The target is a bacterial HEAT repeat domain-containing protein, possibly just one domain of it. Its binding site is a largely helical surface that mixes hydrophobic and charged side chains.

Target sequence: MLKMLTNYMEDGFLENIIDMFKQDKSLYPLIGDMLGDERGRVRLGTVALVEHMRTIDPDAVLTAIPGVAKLLKNPNVAIRGDAAYLLGLIDHKDALPFLSAASKDENELVRKIVKESIIQIENSS

Starting minibinder: MDLERLIKLFFAQGIFDLIKFLEENPDLTDDELEEALEEAGDEMDIDEEQVEQYERIIRRYRR

Predicted complex (target, then binder):
């Protein structure tokens, strides 16, 4: 399943993946695994998927938070940054403990993204 | 450097690299970036939703 989803995302089939997530909420925990892909286009599409699903099923999106948060410790700086960005986009207080734990990342830009995501979530509450 | 070429590269690289590019190029206006994104999106046949996604990131991080 994961390999199919990430290959579909790389090939530009976002709308098909949105339809799959509408029909099967058990896929949402895979979002973190999808965001952990080394291909930037897969990560970009995963963020777009979450943007769409927030408007359709915001409660289901919350189940993705733990898997995405695990990526805040990923050795790849771009994946850490994308994870920090996506947690802010989900815009829910459940992400705050994970973002706070990541606020001292080695990378200056990751620290900035984490800070901006915390501010986004705190301003919405 | 050719802004269109830079934007085509960023479609392949994810969110972090776009944000890094914005931090490194503070003199580029939001309008210049959005126009270049739309032109690159048309040339690469990129879904309009993905182009709009990048435009939202630019606006969020450039405030």
């Amino acid at each position: 399943m994961l390999k199919m989803l990430t290959n579909y995302m790389e090939d530009g089939f976002l709308e098909n993946i949105i339809d799959m997530f509408k029909q099967d909420k058990s896929l949402y925990p895979l979002i973190g695994d999808m965001l952990g892909d080394e291909r930037g286009r897969v990560r970009l599409g995963t963020v777009a998927l979450v943007e769409h699903m927030r408007t359709i099923d915001p409660d289901a999106v919350l189940t993705a938070i733990p898997g995405v948060a695990k990526l805040l410790k990923n050795p790849n700086v771009a994946i850490r940054g994308d994870a920090a960005y996506l947690l802010g986009l989900i815009d829910h207080k459940d992400a705050l403990p994970f973002l706070s734990a990541a606020s001292k990342d080695e990378n200056e830009l990751v620290r900035k993204i984490v800070k901006e995501s915390i501010i986004q979530i705190e301003n919405s509450s | 450097m050719d802004l269109e070429r830079l934007i085509k590269l960023f479609f392949a690289q994810g969110i972090f690299d776009l944000i890094k590019f914005l931090e490194e190029n503070p003199d580029l206006t939001d309008d210049e970036l959005e126009e270049a994104l739309e032109e690159a999106g048309d040339e690469m046949d990129i879904d309009e939703e993905q182009v709009e996604q990048y435009e939202r990131i630019i606006r969020r991080y450039r405030r």

Every structure and binding effect here is computed, not observed. Each mutant is made from the best binder so far, the incumbent, and compared with it.

At the outset, the binder's second helix lays Ile15, Phe16 and Ile19 against the target, whose Asp82 hydrogen-bonds to the binder's backbone. The fourth helix runs past the target's Leu44 and Tyr85.

Which way does predicted affinity move with p.Ile57Phe/p.Arg60Tyr? Sharply downward. In the fourth helix, Phe57 presses on the target's Tyr85, which isoleucine only grazed. Tyr60 gives up arginine's packing and hydrogen bond with that ring and bonds to the target's Gln120 instead. The binder's Phe16 also loses the target's Ile113, so the added rings may disturb the fit nearby.

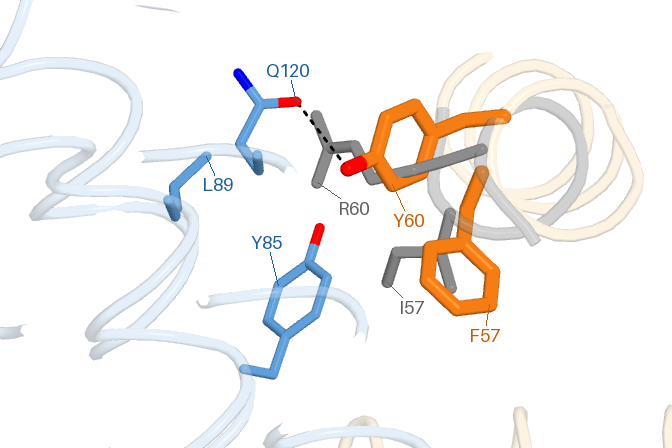
Mutations p.Ile57Phe/p.Arg60Tyr near the target's Tyr85, Leu89 and Gln120, with old side chains gray, new ones orange and target residues blue. Throughout, dashed lines are the polar contacts of just the one model drawn; the text goes by what most predictions agree on, which may be fewer bonds.

How does p.Phe16Leu/p.Arg63Tyr compare with the incumbent in predicted affinity? It falls far short, and no reliable pose emerges. The binder's Phe16 had filled a pocket lined by the target's Val77, Ala78, Gly81, Leu109, Val110 and Ile113, while its terminal Arg63 had no lasting contact. Losing the ring is the likelier cause, though the mutations are not separated.

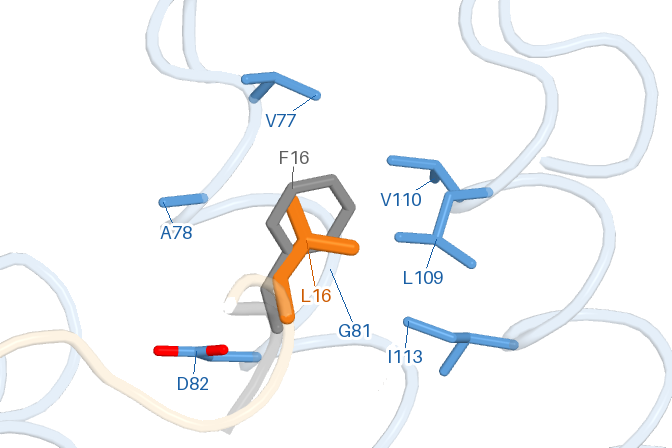
Mutation p.Phe16Leu with target residues including Val77, Ala78, Leu109 and Ile113.

What is p.Gln53Ser/p.Arg56Tyr likely to do to binding? Likely diminish it. In the fourth helix, Ser53 gains a hydrogen bond to the target's Glu51 but loses glutamine's packing and hydrogen bond with the target's Leu44. Tyr56 trades a salt bridge to that same Glu51 for glancing contacts. Both exchanges plausibly cost more than they return.

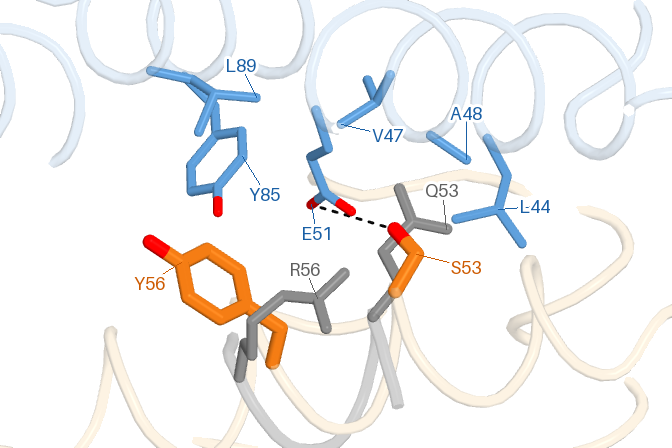
Mutations p.Gln53Ser/p.Arg56Tyr near the target's Leu44, Ala48, Glu51 and Tyr85.

Is p.Ile15Pro/p.Gln53Val predicted to outperform the incumbent? Yes, and it becomes the new incumbent. Val53 drops glutamine's hydrogen bond but packs against the target's Leu44, Val47 and Ala48, a hydrophobic patch that should suit it. Pro15 touches less than isoleucine did, keeping the target's Leu44 and Asp82, but may steady the start of the second helix. The binder's Phe11 and Gln50 also reach that Leu44, although its Arg60 stops hydrogen-bonding to the target's Tyr85.

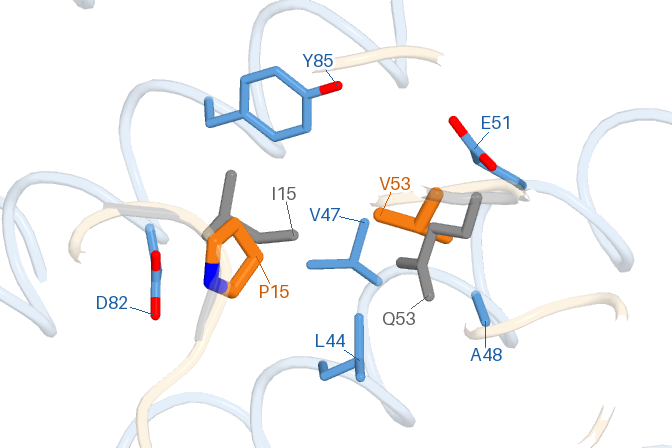
Mutations p.Ile15Pro/p.Gln53Val near the target's Leu44, Val47, Ala48 and Asp82.

Where does predicted affinity go with p.Asp45Gln/p.Ile46Tyr? Downward. In the loop before the fourth helix, Gln45 forms a backbone hydrogen bond with the target's Arg41, which aspartate scarcely touched. Tyr46 keeps isoleucine's contact with that arginine and adds the target's Leu44. These gains leave the decline unexplained.

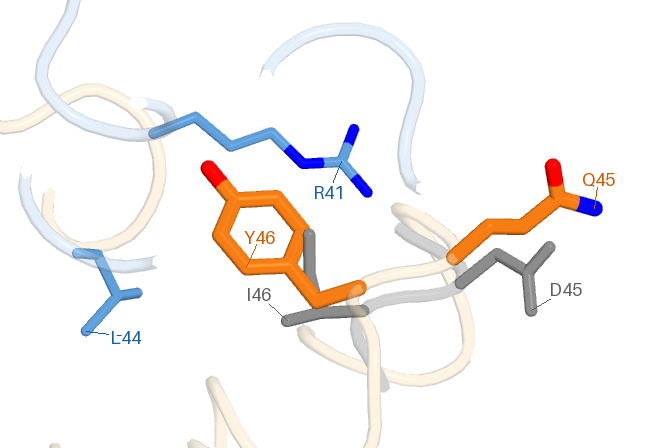
Mutations p.Asp45Gln/p.Ile46Tyr beside the target's Arg41 and Leu44.

How does p.Phe16Tyr/p.Lys20Arg measure up in modelled affinity? It closely matches the incumbent, which stays. Tyr16 occupies the same pocket, losing the target's Val110 and Ile113 but hydrogen-bonding to its Asn107. Arg20 rests on the target's Leu109 as lysine did. The pocket seems to tolerate a hydroxyl on the ring.

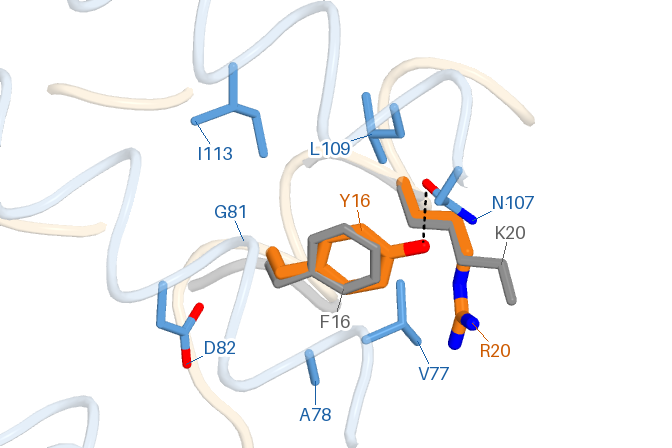
Mutations p.Phe16Tyr/p.Lys20Arg near the target's Val77, Asn107, Leu109 and Ile113.

What should we expect p.Asp47Pro/p.Gln50Glu to do to binding? Likely enhance it, so both mutations carry forward. Glu50, in the fourth helix, retains glutamine's packing on the target's Leu14, Leu44 and Gly45 and adds a salt bridge to its Arg41. Pro47 keeps aspartate's contact with the target's Leu14, adds its Gly12 and may stiffen the binder's loop. Either could account for the gain.

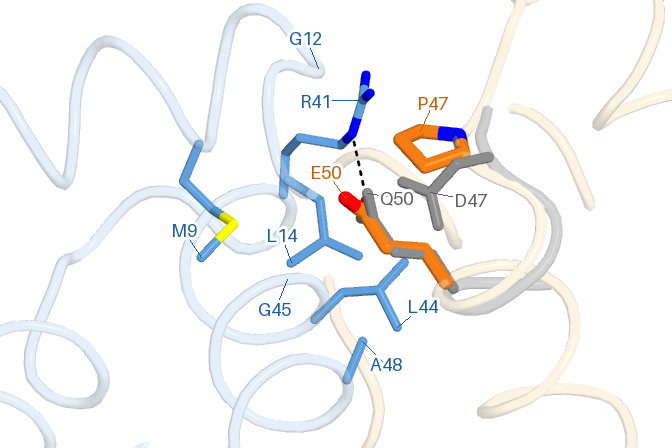
Mutations p.Asp47Pro/p.Gln50Glu near the target's Gly12, Leu14, Arg41 and Leu44.

Does p.Phe11Pro/p.Pro15Arg beat the incumbent in predicted binding? No, it does far worse and finds no dependable pose. Both original residues packed against the target's Leu44. Proline at position 11 may break the first helix, while arginine brings a long, charged side chain to a partly hydrophobic spot.

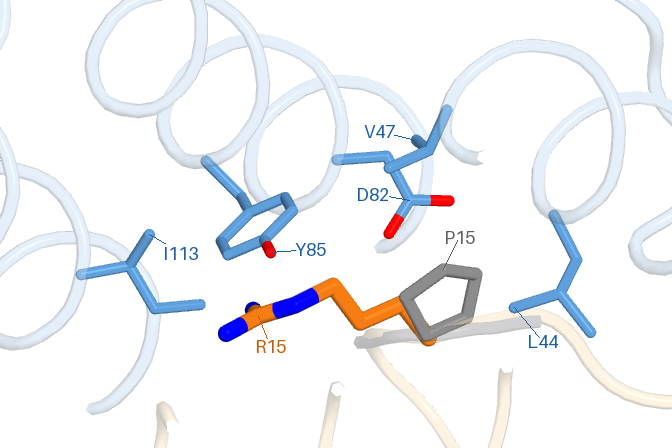
Mutation p.Pro15Arg near the target's Leu44, Val47, Asp82 and Tyr85.

In which direction does p.Gly14His/p.Phe16Ile push predicted affinity? Steeply downward. Where the loop glycine barely met the target, His14 hydrogen-bonds to the target's Arg43 and Asp82. But Ile16 misses the target's Val77 and Val110, and the binder's Ala12 loses its backbone bond to the target's Gly40. New polar contacts apparently cannot offset a poorer fit in and around the pocket.

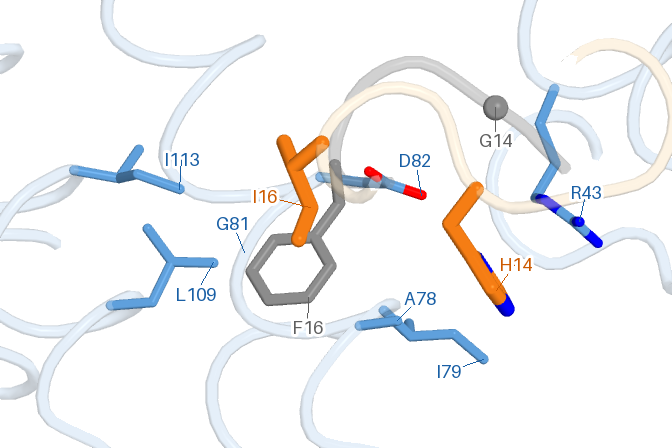
Mutations p.Gly14His/p.Phe16Ile near the target's Arg43, Ala78, Asp82 and Leu109.

How does p.Phe16Ser/p.Ile46Tyr stand against the incumbent in computed affinity? Far below it. Ser16 hydrogen-bonds to the target's Ala78 and Asp82 but abandons most of the ring's packing, and the binder's Ala12 and Gln13 lose backbone bonds. Tyr46 touches the target's Arg41 just as isoleucine did. The emptied pocket is the obvious suspect, although Tyr46 also appeared in an earlier losing mutant.

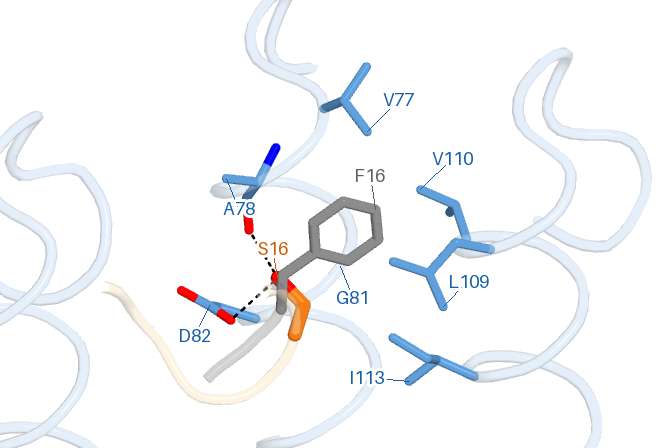
Mutation p.Phe16Ser with target residues including Ala78, Gly81, Asp82 and Leu109.

What is the likely effect of p.Glu49Gln/p.Val53Asp on binding? A large loss. In the fourth helix, Gln49 gives up glutamate's hydrogen bond to the target's His52. Asp53 loses the target's Val47 and sets a charge against its Leu44 and Ala48, where shedding water is probably costly.

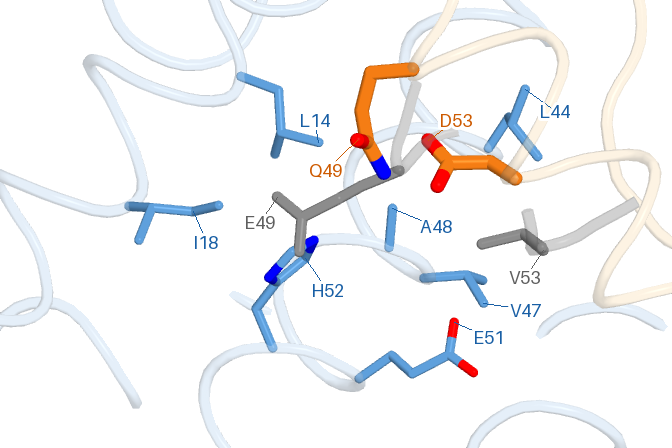
Mutations p.Glu49Gln/p.Val53Asp near the target's Leu44, Val47, Ala48 and His52.

Is p.Phe16His/p.Arg60Leu expected to bind better than the incumbent? No, it underperforms. His16 keeps most pocket contacts but misses the target's Val110, and Leu60 only brushes the target's Tyr85, on which arginine packed. The binder's Ala12 and Gln13 again lose backbone bonds. A smaller, more polar ring may fill the pocket less well.

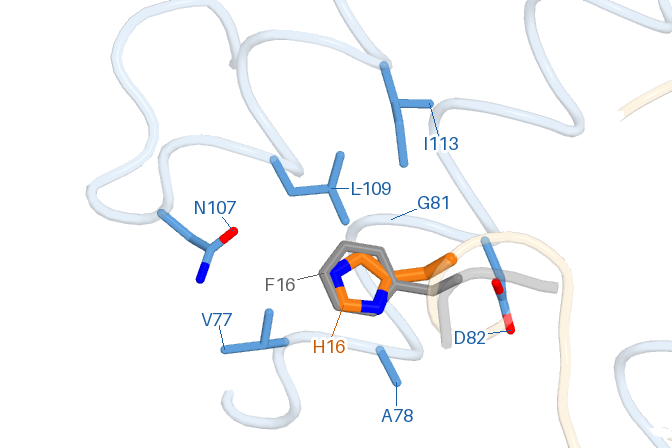
Mutation p.Phe16His near the target's Val77, Ala78, Leu109 and Ile113.

Which way does modelled affinity shift with p.Pro15Asn/p.Arg60Glu? Far downward, with no trustworthy pose. Asparagine puts a flexible, polar residue where proline met the target's Leu44 and Asp82, and glutamate reverses the charge beside the target's Tyr85. Without a pose, the blame cannot be divided.

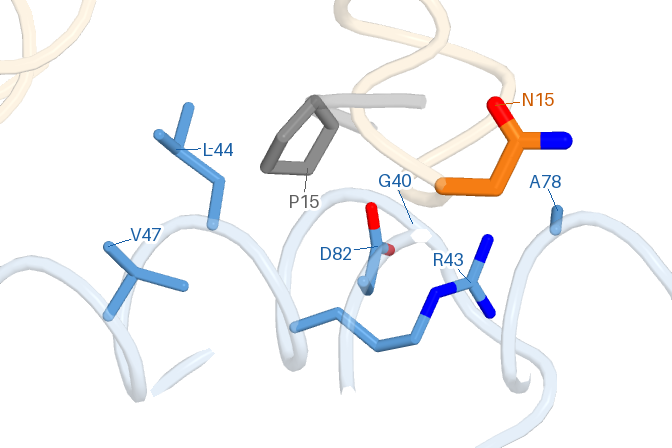
Mutation p.Pro15Asn, laid onto the incumbent's pose, near the target's Arg43, Leu44 and Asp82.

How does p.Pro15Met/p.Phe16Met compare in predicted affinity? It falls short of the incumbent. Met15 trades the target's Leu44 for its Val47 and Tyr85, while Met16 loses the target's Val77 and Val110 and the backbone bond to its Asp82. The binder's Glu50 also loses its salt bridge. Hydrophobicity alone seems insufficient here; shape and rigidity probably matter too.

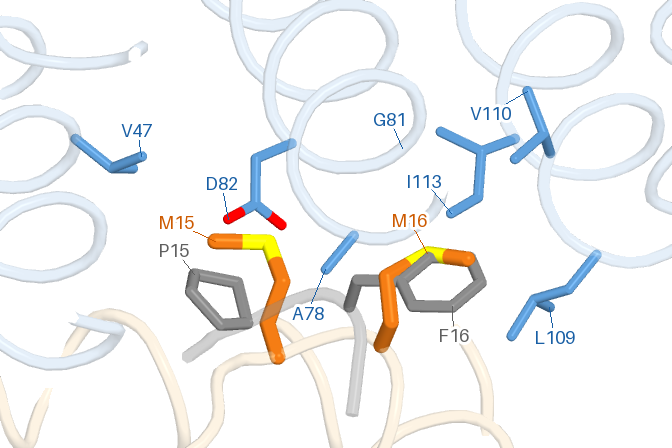
Mutations p.Pro15Met/p.Phe16Met near the target's Val47, Asp82, Leu109 and Ile113.

What is p.Gln13Glu/p.Arg62Gln likely to do to binding? Likely strengthen it, and this mutant takes over as incumbent. Glu13, ending the first helix, keeps the backbone bond to the target's Arg43, and position 62 has no steady contact either way. The binder's Ile19 gains the target's Tyr85, and its Glu23 gains the target's Leu109. A more negative binder may suit the site's arginines, but the mutated residues' own contacts do not explain the gain.

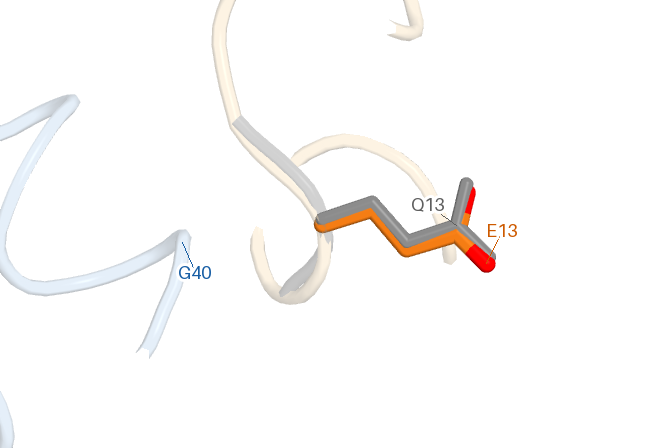
Mutation p.Gln13Glu beside the target's Gly40.

Does p.Phe11Tyr/p.Glu52Lys improve on the incumbent's predicted binding? No, it underperforms. Tyr11 still packs on the target's Leu44, and the binder's position 52, in the fourth helix, makes no lasting contact before or after. The binder's Ile19 slips off the target's Tyr85, but otherwise the contacts offer little explanation.

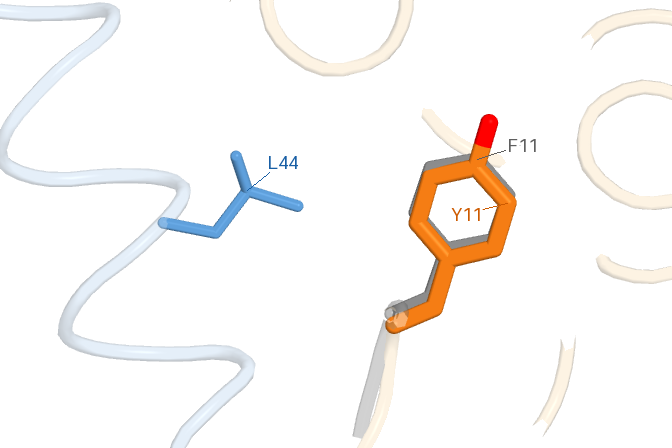
Mutation p.Phe11Tyr beside the target's Leu44.

Where does p.Phe11Tyr/p.Glu23Ser take predicted affinity? Downward. Tyr11 again keeps the target's Leu44. Ser23, in the second helix, loses glutamate's salt bridge to the target's Lys112 and only skims its Leu109. The lost bridge is a plausible cause, but Tyr11 is shared with the previous mutant and may contribute.

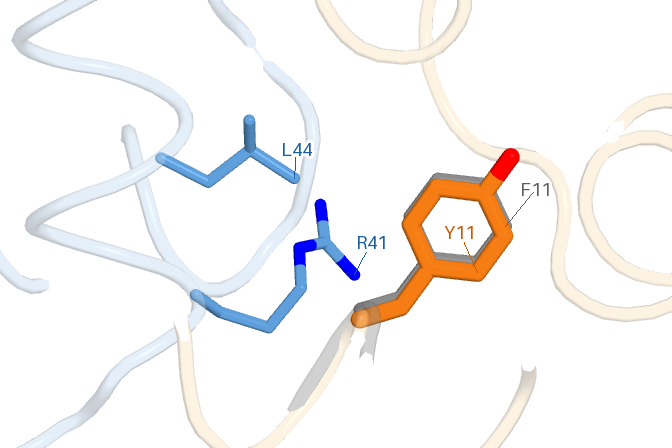
Mutation p.Phe11Tyr near the target's Arg41 and Leu44.

How does p.Ile19Arg/p.Tyr61Phe fare against the incumbent in modelled affinity? It falls far short. Arg19 gains a salt bridge to the target's Glu116 but surrenders isoleucine's packing on the target's Tyr85 and Ile113. Phe61, lacking a hydroxyl, loses its hydrogen bond to that glutamate and contacts the target's Tyr85 instead. The binder's Ala12 also loses its backbone bonds. One salt bridge seems poor compensation for all this.

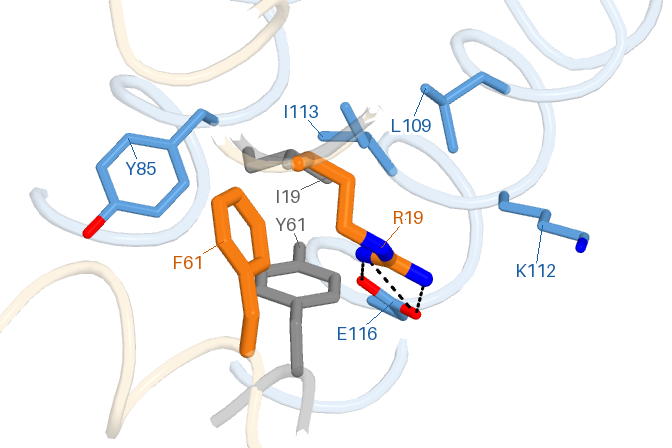
Mutations p.Ile19Arg/p.Tyr61Phe near the target's Tyr85, Leu109, Ile113 and Glu116.

The best design overall carries p.Gln13Glu/p.Ile15Pro/p.Asp47Pro/p.Gln50Glu/p.Gln53Val/p.Arg62Gln. It is predicted to bind far better than the starting design, with a confidently modelled interface.

Final sequence: MDLERLIKLFFAEGPFDLIKFLEENPDLTDDELEEALEEAGDEMDIPEEEVEVYERIIRRYQR

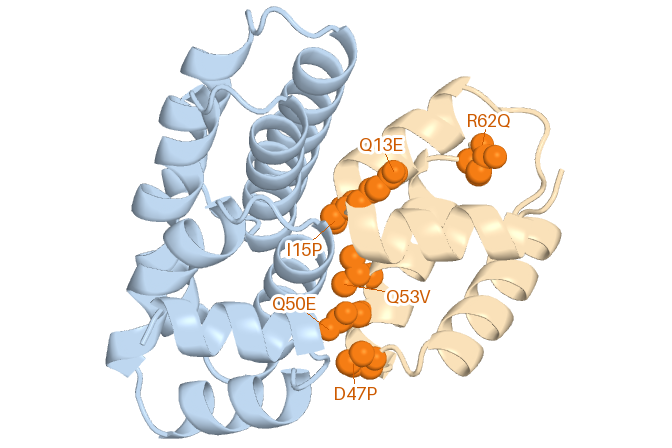
The final complex, with the target pale blue, the binder pale orange and side chains that differ from the start as orange spheres.

So what does this target want from a binder? Because the mutations came in pairs, each preference is an inference. The predictions favor a large aromatic ring at binder position 16, phenylalanine or perhaps tyrosine, in the pocket between the target's Ala78 and Leu109, with hydrophobic Ile19 alongside. Around the target's Leu44, they favor the binder's Phe11, Pro15 and Val53, with Pro47 nearby on the target's Leu14.

At the edges, they favor complementary partners: the binder's Glu50 for the target's Arg41, Glu23 for its Lys112, Arg56 for its Glu51 and Tyr61 for its Glu116. They also favor preserving the backbone hydrogen bonds at binder positions 12, 13 and 16, and keeping Glu13 with Gln62.

They count against smaller or nonaromatic residues at binder position 16, charges at 15, 19 or 53, and replacing Arg60. Above all, the predictions discourage giving up well-fitted hydrophobic packing for an extra hydrogen bond or salt bridge.